# Minibinder variants against a COQ10 START domain protein

The target is the coenzyme Q-binding protein COQ10 START domain-containing protein from Polyphaga.

Target sequence: MVLQYRCIHFNKFLTKQKSYRAKKLIGFSDKQMYNVVADVKNYKQFLPFCKKSTILSSNDNVMLANLEIGFPPVIENYTSKVTLIDSKLVKAECHDGRLFKYLETTWRFAPGLKSNPTTCIIDFYVNFEFHSLLHSQLSIMFFDGVVTQMESAFIKEARRRYGMESIPSHPLSDVNNQ

Starting binder, the first template: QSLEVQKVEVNMLKNAFRNLSKKGKLSPEQQKAGAKEEIEFGHKYGGDLGEIFKDLDPDNFTVEEFMAALEKQ

Backbone model:
Amino acid sequence: MVLQYRCIHFNKFLTKQKSYRAKKLIGFSDKQMYNVVADVKNYKQFLPFCKKSTILSSNDNVMLANLEIGFPPVIENYTSKVTLIDSKLVKAECHDGRLFKYLETTWRFAPGLKSNPTTCIIDFYVNFEFHSLLHSQLSIMFFDGVVTQMESAFIKEARRRYGMESIPSHPLSDVNNQ
Amino acid sequence: QSLEVQKVEVNMLKNAFRNLSKKGKLSPEQQKAGAKEEIEFGHKYGGDLGEIFKDLDPDNFTVEEFMAALEKQ
Repeated sequence: MVLQYRCIHFNKFLTKQKSYRAKKLIGFSDKQMYNVVADVKNYKQFLPFCKKSTILSSNDNVMLANLEIGFPPVIENYTSKVTLIDSKLVKAECHDGRLFKYLETTWRFAPGLKSNPTTCIIDFYVNFEFHSLLHSQLSIMFFDGVVTQMESAFIKEARRRYGMESIPSHPLSDVNNQ
Repeated sequence: QSLEVQKVEVNMLKNAFRNLSKKGKLSPEQQKAGAKEEIEFGHKYGGDLGEIFKDLDPDNFTVEEFMAALEKQ
């Protein structure tokens, strides 16, 4: 709550571009969390902000998906190019949105505690720009309605698939929203 | 569905511009530049913003004309 609010408030300059980064120790393995985050076909089933998720094309390393996300009062529909590196990376890029000039999310996974194989380190980065300065006033709504909910929704889905996390989630780095 | 979203979007833009302008967070130059961007956005993407701004020229308008167009909604 306070950390999330401070990230948005820290970037209160009138700019079209915003970014956010968070790094956490998570009580699921890198493979487990990767499997959840890479499951773009099913995002509409477990991400509360996701209204549509349809795979347009897919191979082992790249998928193209049509996504529709909602953050009141708006809905954005776009094509996401998702780059995959098994158990290491899920990177999504969008350049065809009506509201977003671009939207990029990067999920990086690494093994967590050596003593606990059901832990991982997740490095999450989001970088986005709206087409217009006035539309960039949606940044807080997008952050609150989508960005802050991504990690918790993925962890909730991991619990449904794999059971309780082995340890509570722990922040590892300061949030820097430059 | 998307028309309904764009109508709520018009109200959001109106309130955002009014609030930032009244609080002095936008200089007159920034007000004009922001309005120009929205007129261009409406011309490009259509919908309610396209209809609202159809008679505005992004290279020859006043901030008052921009606000009047938004206020009609």

All structures and binding outcomes here come from computation, not measurement.

## 1. E37N

E37N leaves the design a weaker predicted binder. In the template, E37 on helix 2 forms a salt bridge with target K16, rests against target S132 and hydrogen-bonds to the backbone of target L133. The variant cannot be placed reliably, so its contacts are unknown. Asparagine is neutral and shorter, and both differences probably matter here.

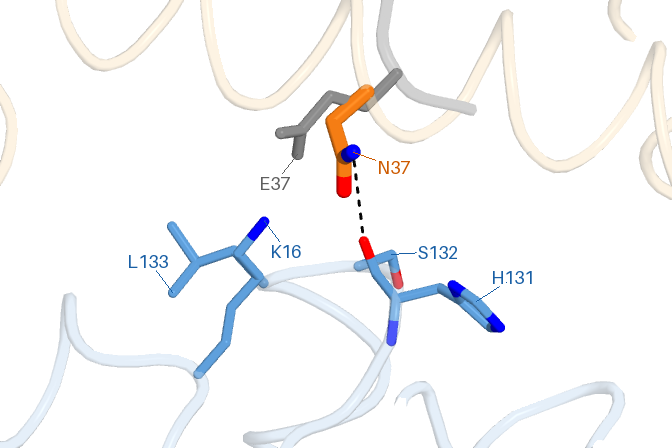
E37N, with the old side chain in gray, the new one in orange, and target K16, H131, S132 and L133 in blue. Dashes in these pictures mark polar contacts in a single prediction; only those that persist from model to model count as bonds in the text.

## 2. V5F

Carrying V5F, the binder is about unchanged in predicted binding. V5 on helix 1 only grazes target P73, V74 and I75, whereas F5 lies against target G70, P72 and I75. The ring's closer contact brings no clear advantage, and the template keeps valine.

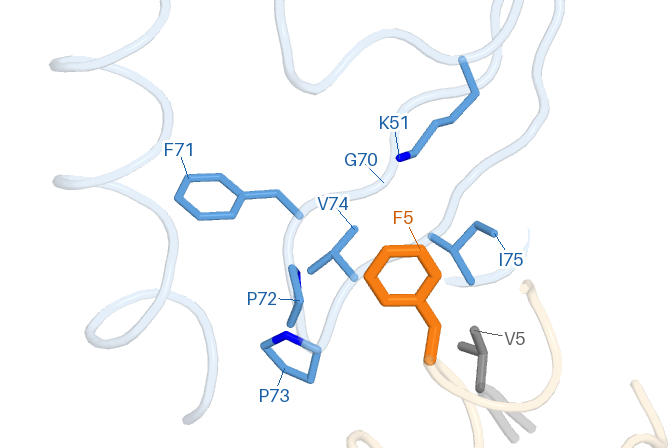
V5F beside target K51 and the stretch from G70 to I75.

## 3. F41Y

The F41Y variant is predicted to engage the target less strongly than the template does. F41 on helix 2 nestles against target R98, H131 and H135. Tyrosine adds only a hydroxyl, yet the modelled complex becomes uncertain. There may be no room or hydrogen-bond partner for a polar group at the ring's tip.

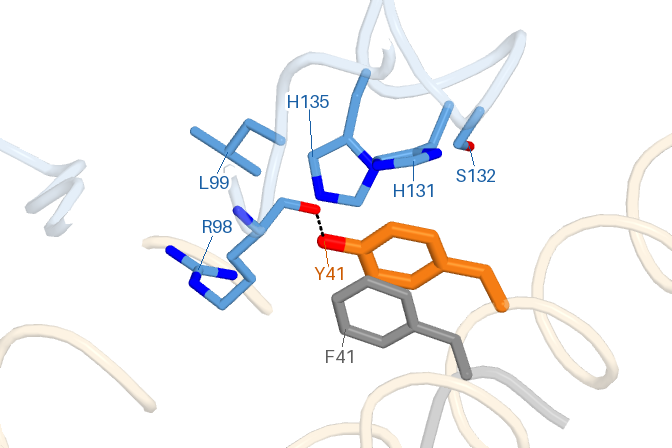
F41Y with target R98, L99, H131, S132 and H135.

## 4. Q6E

The sequence containing Q6E is expected to bind about as tightly as the template. Neither glutamine nor glutamate at this helix 1 position keeps a lasting contact with the target, which may be why the added charge makes little difference. Q6 stays.

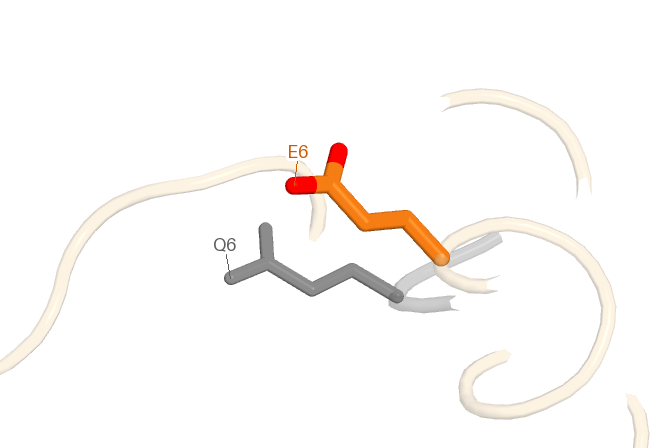
Q6E, with the old binder laid onto the new pose and no target residue near enough to draw.

## 5. E38F

E38F makes for a weaker binder in the prediction. E38 on helix 2 hydrogen-bonds to target S132 and H135 while leaning on target L134. No dependable arrangement emerges for the variant. Phenylalanine cannot make those hydrogen bonds, so the site likely needs a polar partner despite the neighbouring leucine.

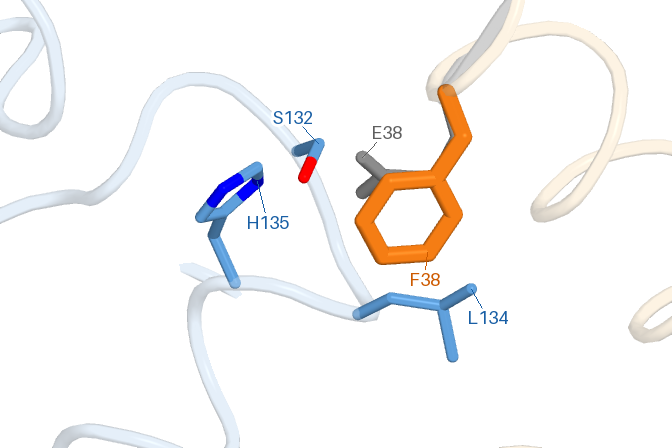
E38F laid onto the template's pose, with target S132, L134 and H135.

## 6. Q6S

With Q6S, predicted binding is impaired relative to the template. Q6 has no persistent target partner and the variant's placement is uncertain, so contacts do not explain the result. Serine favors helices less than glutamine or the tolerated glutamate does, and might destabilize helix 1.

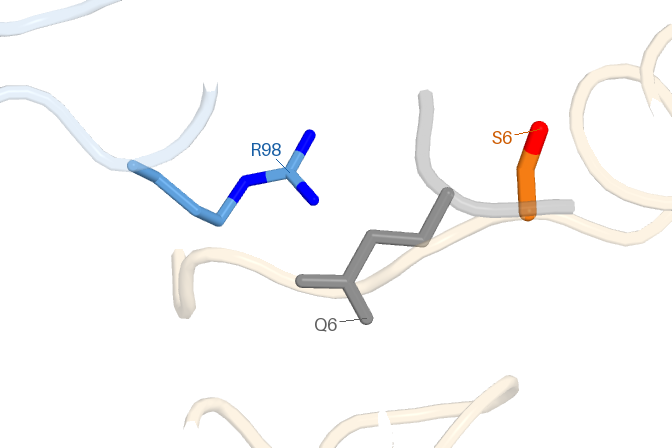
Q6S laid onto the template's pose, with target R98.

## 7. E37A

The E37A variant is computed to engage the target less strongly than the template. Alanine's methyl group can supply neither the salt bridge to target K16 nor the hydrogen bond to the target L133 backbone. As with asparagine, no trustworthy complex results, suggesting that glutamate helps position helix 2. The starting design remains the template.

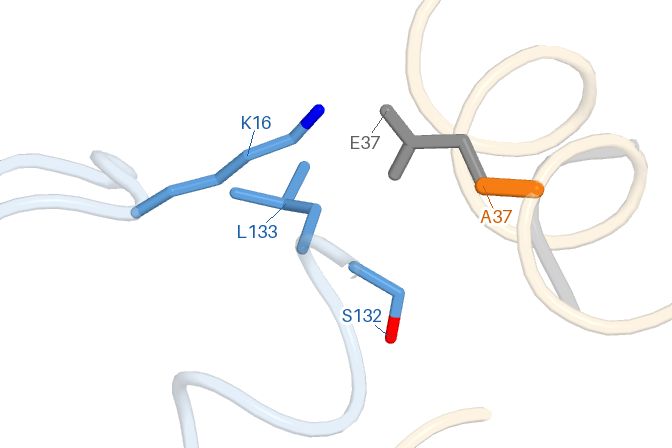
E37A laid onto the template's pose, with target K16, S132 and L133.

## 8. V8M

The sequence containing V8M is predicted to bind far more tightly. V8 on helix 1 touches target P73, while M8 spans both P72 and P73 of that loop. Binder V5 also settles against target P72. The longer, flexible methionine plausibly fits the nonpolar proline rings better than short, branched valine. This variant becomes the template.

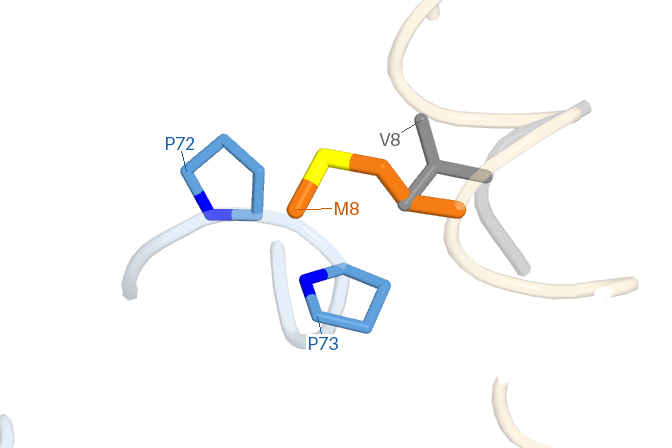
V8M with target P72 and P73.

## 9. F17I

F17I leaves a far weaker predicted binder. F17 on helix 1 contacts target L134, and so does I17, so a lost partner does not explain the drop. The broad aromatic ring may cover that leucine, or brace the binder's helices, in a way the smaller isoleucine cannot.

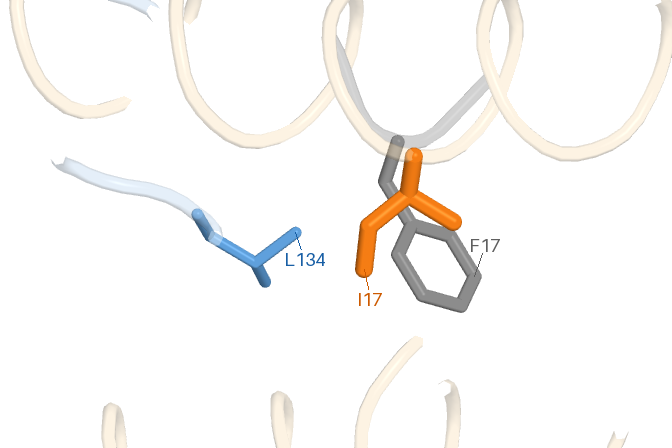
F17I with target L134.

## 10. G34V

Carrying G34V, the binder improves on the template in modelled binding. G34 on helix 2 scarcely reaches target L134, whereas V34 presses against target F10 and L134. Binder L26 and Q30 now meet target F10 too, and Q30 gains a hydrogen bond to the target H9 backbone. Valine appears to fill a hydrophobic gap and draw this target loop into the interface. The template now carries V8M and G34V.

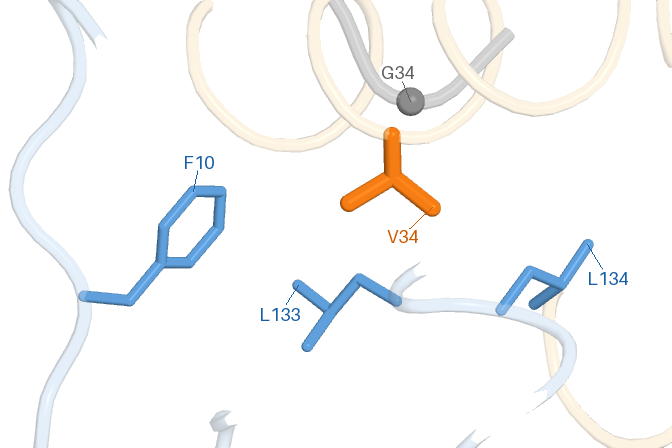
G34V with target F10, L133 and L134.

## 11. F17V

The F17V variant is expected to engage the target far less strongly than the template. V17 still touches target L134, but other contacts shift. Binder M8 loses target P73, and binder Q30 loses target H9 and F10. New contacts from binder Q1 and V5 to target I75, and from binder M12 to target F142, do not compensate. Together with F17I, this suggests that small, branched side chains cannot replace the ring's bulk and shape.

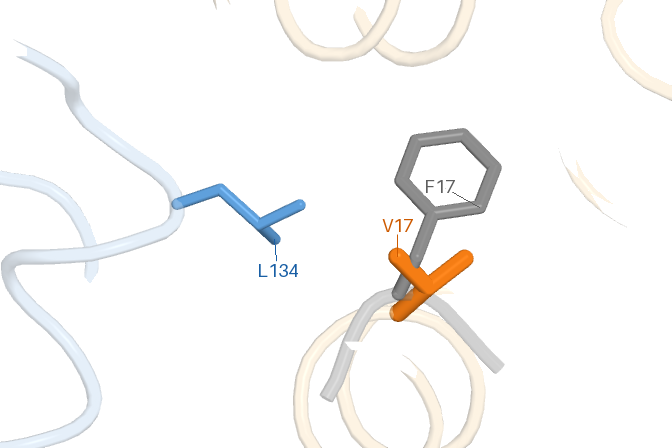
F17V with target L134.

## 12. F66Y

The sequence containing F66Y binds more loosely in the prediction. Either ring at this helix 4 position only brushes target L134, so the contacts offer no explanation. The hydroxyl might disturb the binder's own packing.

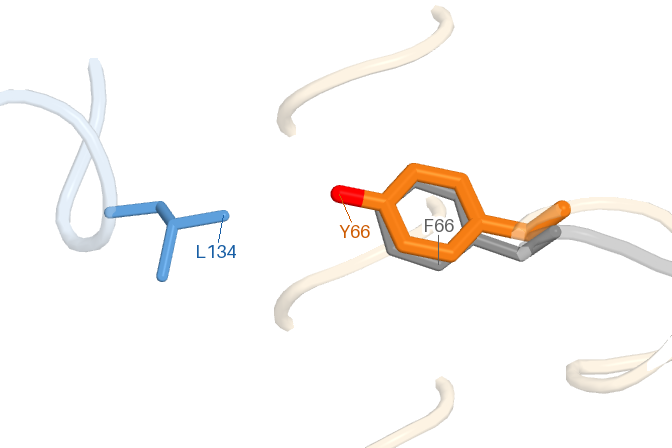
F66Y with target L134.

## 13. Q30W

Q30W yields a weaker computed binder. Q30 on helix 2 lies against target I8 and F10 and hydrogen-bonds to the target H9 backbone, while W30 merely skims target C7. Binder V5, M12 and A16 also lose target P72, L138 and Q137, respectively. The bulky indole seems to fit this loop poorly and may shift the whole binder.

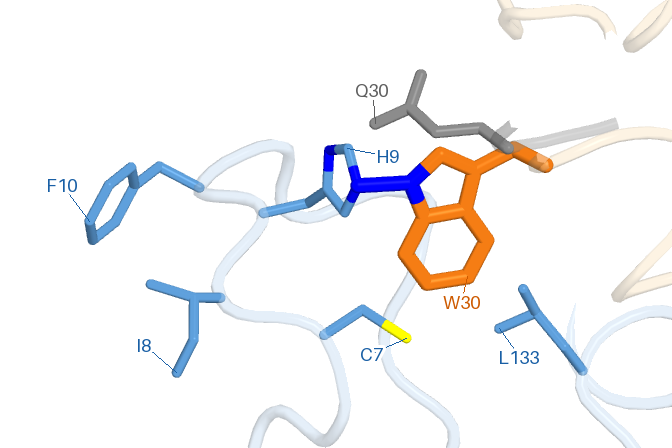
Q30W with target C7, I8, H9, F10 and L133.

## 14. E37D

With E37D, modelled binding is impaired relative to the template. D37 keeps the salt bridge to target K16 and the hydrogen bond to the target L133 backbone, but leans on L133 instead of target S132. Binder A16 loses target Q137, binder Q30 loses its bond to target H9, and binder L26 trades target F10 for F13. Binder M12 and F41 gain target F142 and S132, respectively. Charge alone is apparently not enough: the shorter acid may keep its partners at the cost of fit elsewhere. E37 stays.

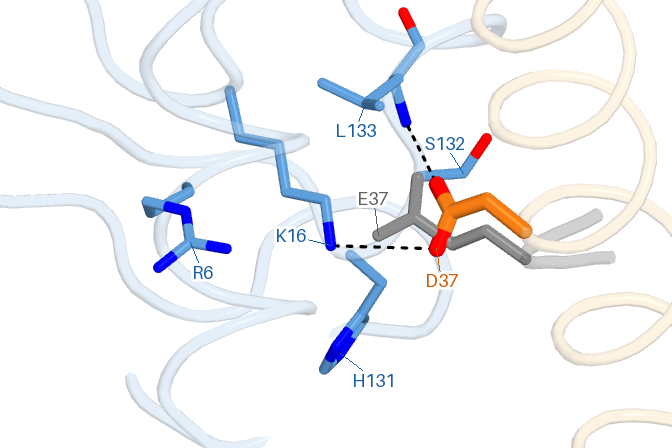
E37D with target R6, K16, H131, S132 and L133.

## 15. M12F

The M12F variant is predicted to engage the target more strongly than the template. M12 on helix 1 contacts target P73, L138 and M141, and F12 keeps these while adding target Q137. Binder V5 moves from target P72 to V74 and I75, and binder E9 also meets target V74. The rigid ring probably fills this largely hydrophobic patch more fully. The swap is kept.

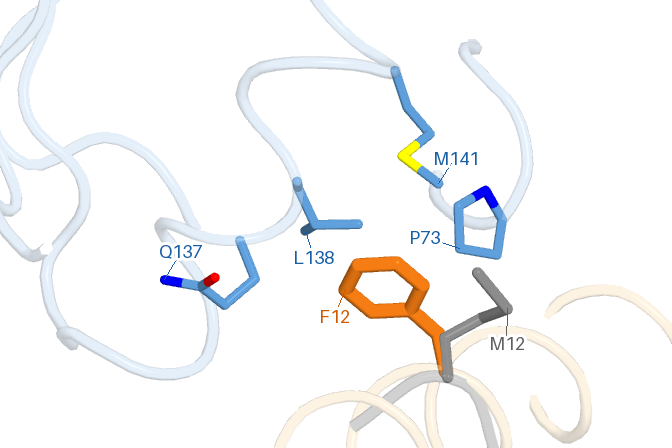
M12F with target P73, Q137, L138 and M141.

## The top-ranked design

The best design combines V8M, G34V and M12F. Its predicted binding is far better than that of the start, and its interface is modelled with confidence.

Final sequence: QSLEVQKMEVNFLKNAFRNLSKKGKLSPEQQKAVAKEEIEFGHKYGGDLGEIFKDLDPDNFTVEEFMAALEKQ

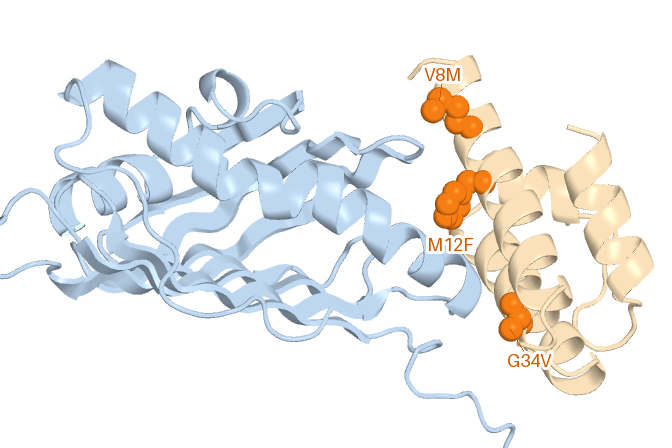
The final complex, with the target in pale blue, the binder in pale orange and the side chains changed by V8M, M12F and G34V as orange spheres.

## What this target wants from a binder

On binder helix 1, the predictions favor substantial hydrophobic side chains: methionine at 8 against target P73, phenylalanine at 12 against target P73, L138 and M141, and phenylalanine at 17 against target L134. On helix 2, they favor valine at 34, touching target F10 and L134, and phenylalanine at 41 beside target R98, H131 and H135.

At the polar positions, they favor glutamate at 37 for target K16 and the L133 backbone, glutamate at 38 for target S132 and H135, and glutamine at 30 for the target H9 backbone. Binder E9 forms a salt bridge with target R98 and binder Y45 hydrogen-bonds to target H131, though no variant tests either.

The predictions disfavor shortening or neutralizing binder E37, putting bulky aromatics at 30 or 38, using smaller branched residues at 17, adding a ring hydroxyl at 41 or 66, and placing serine at 6. Phenylalanine at 5 and glutamate at 6 are each tolerated in the starting design, with no clear predicted gain.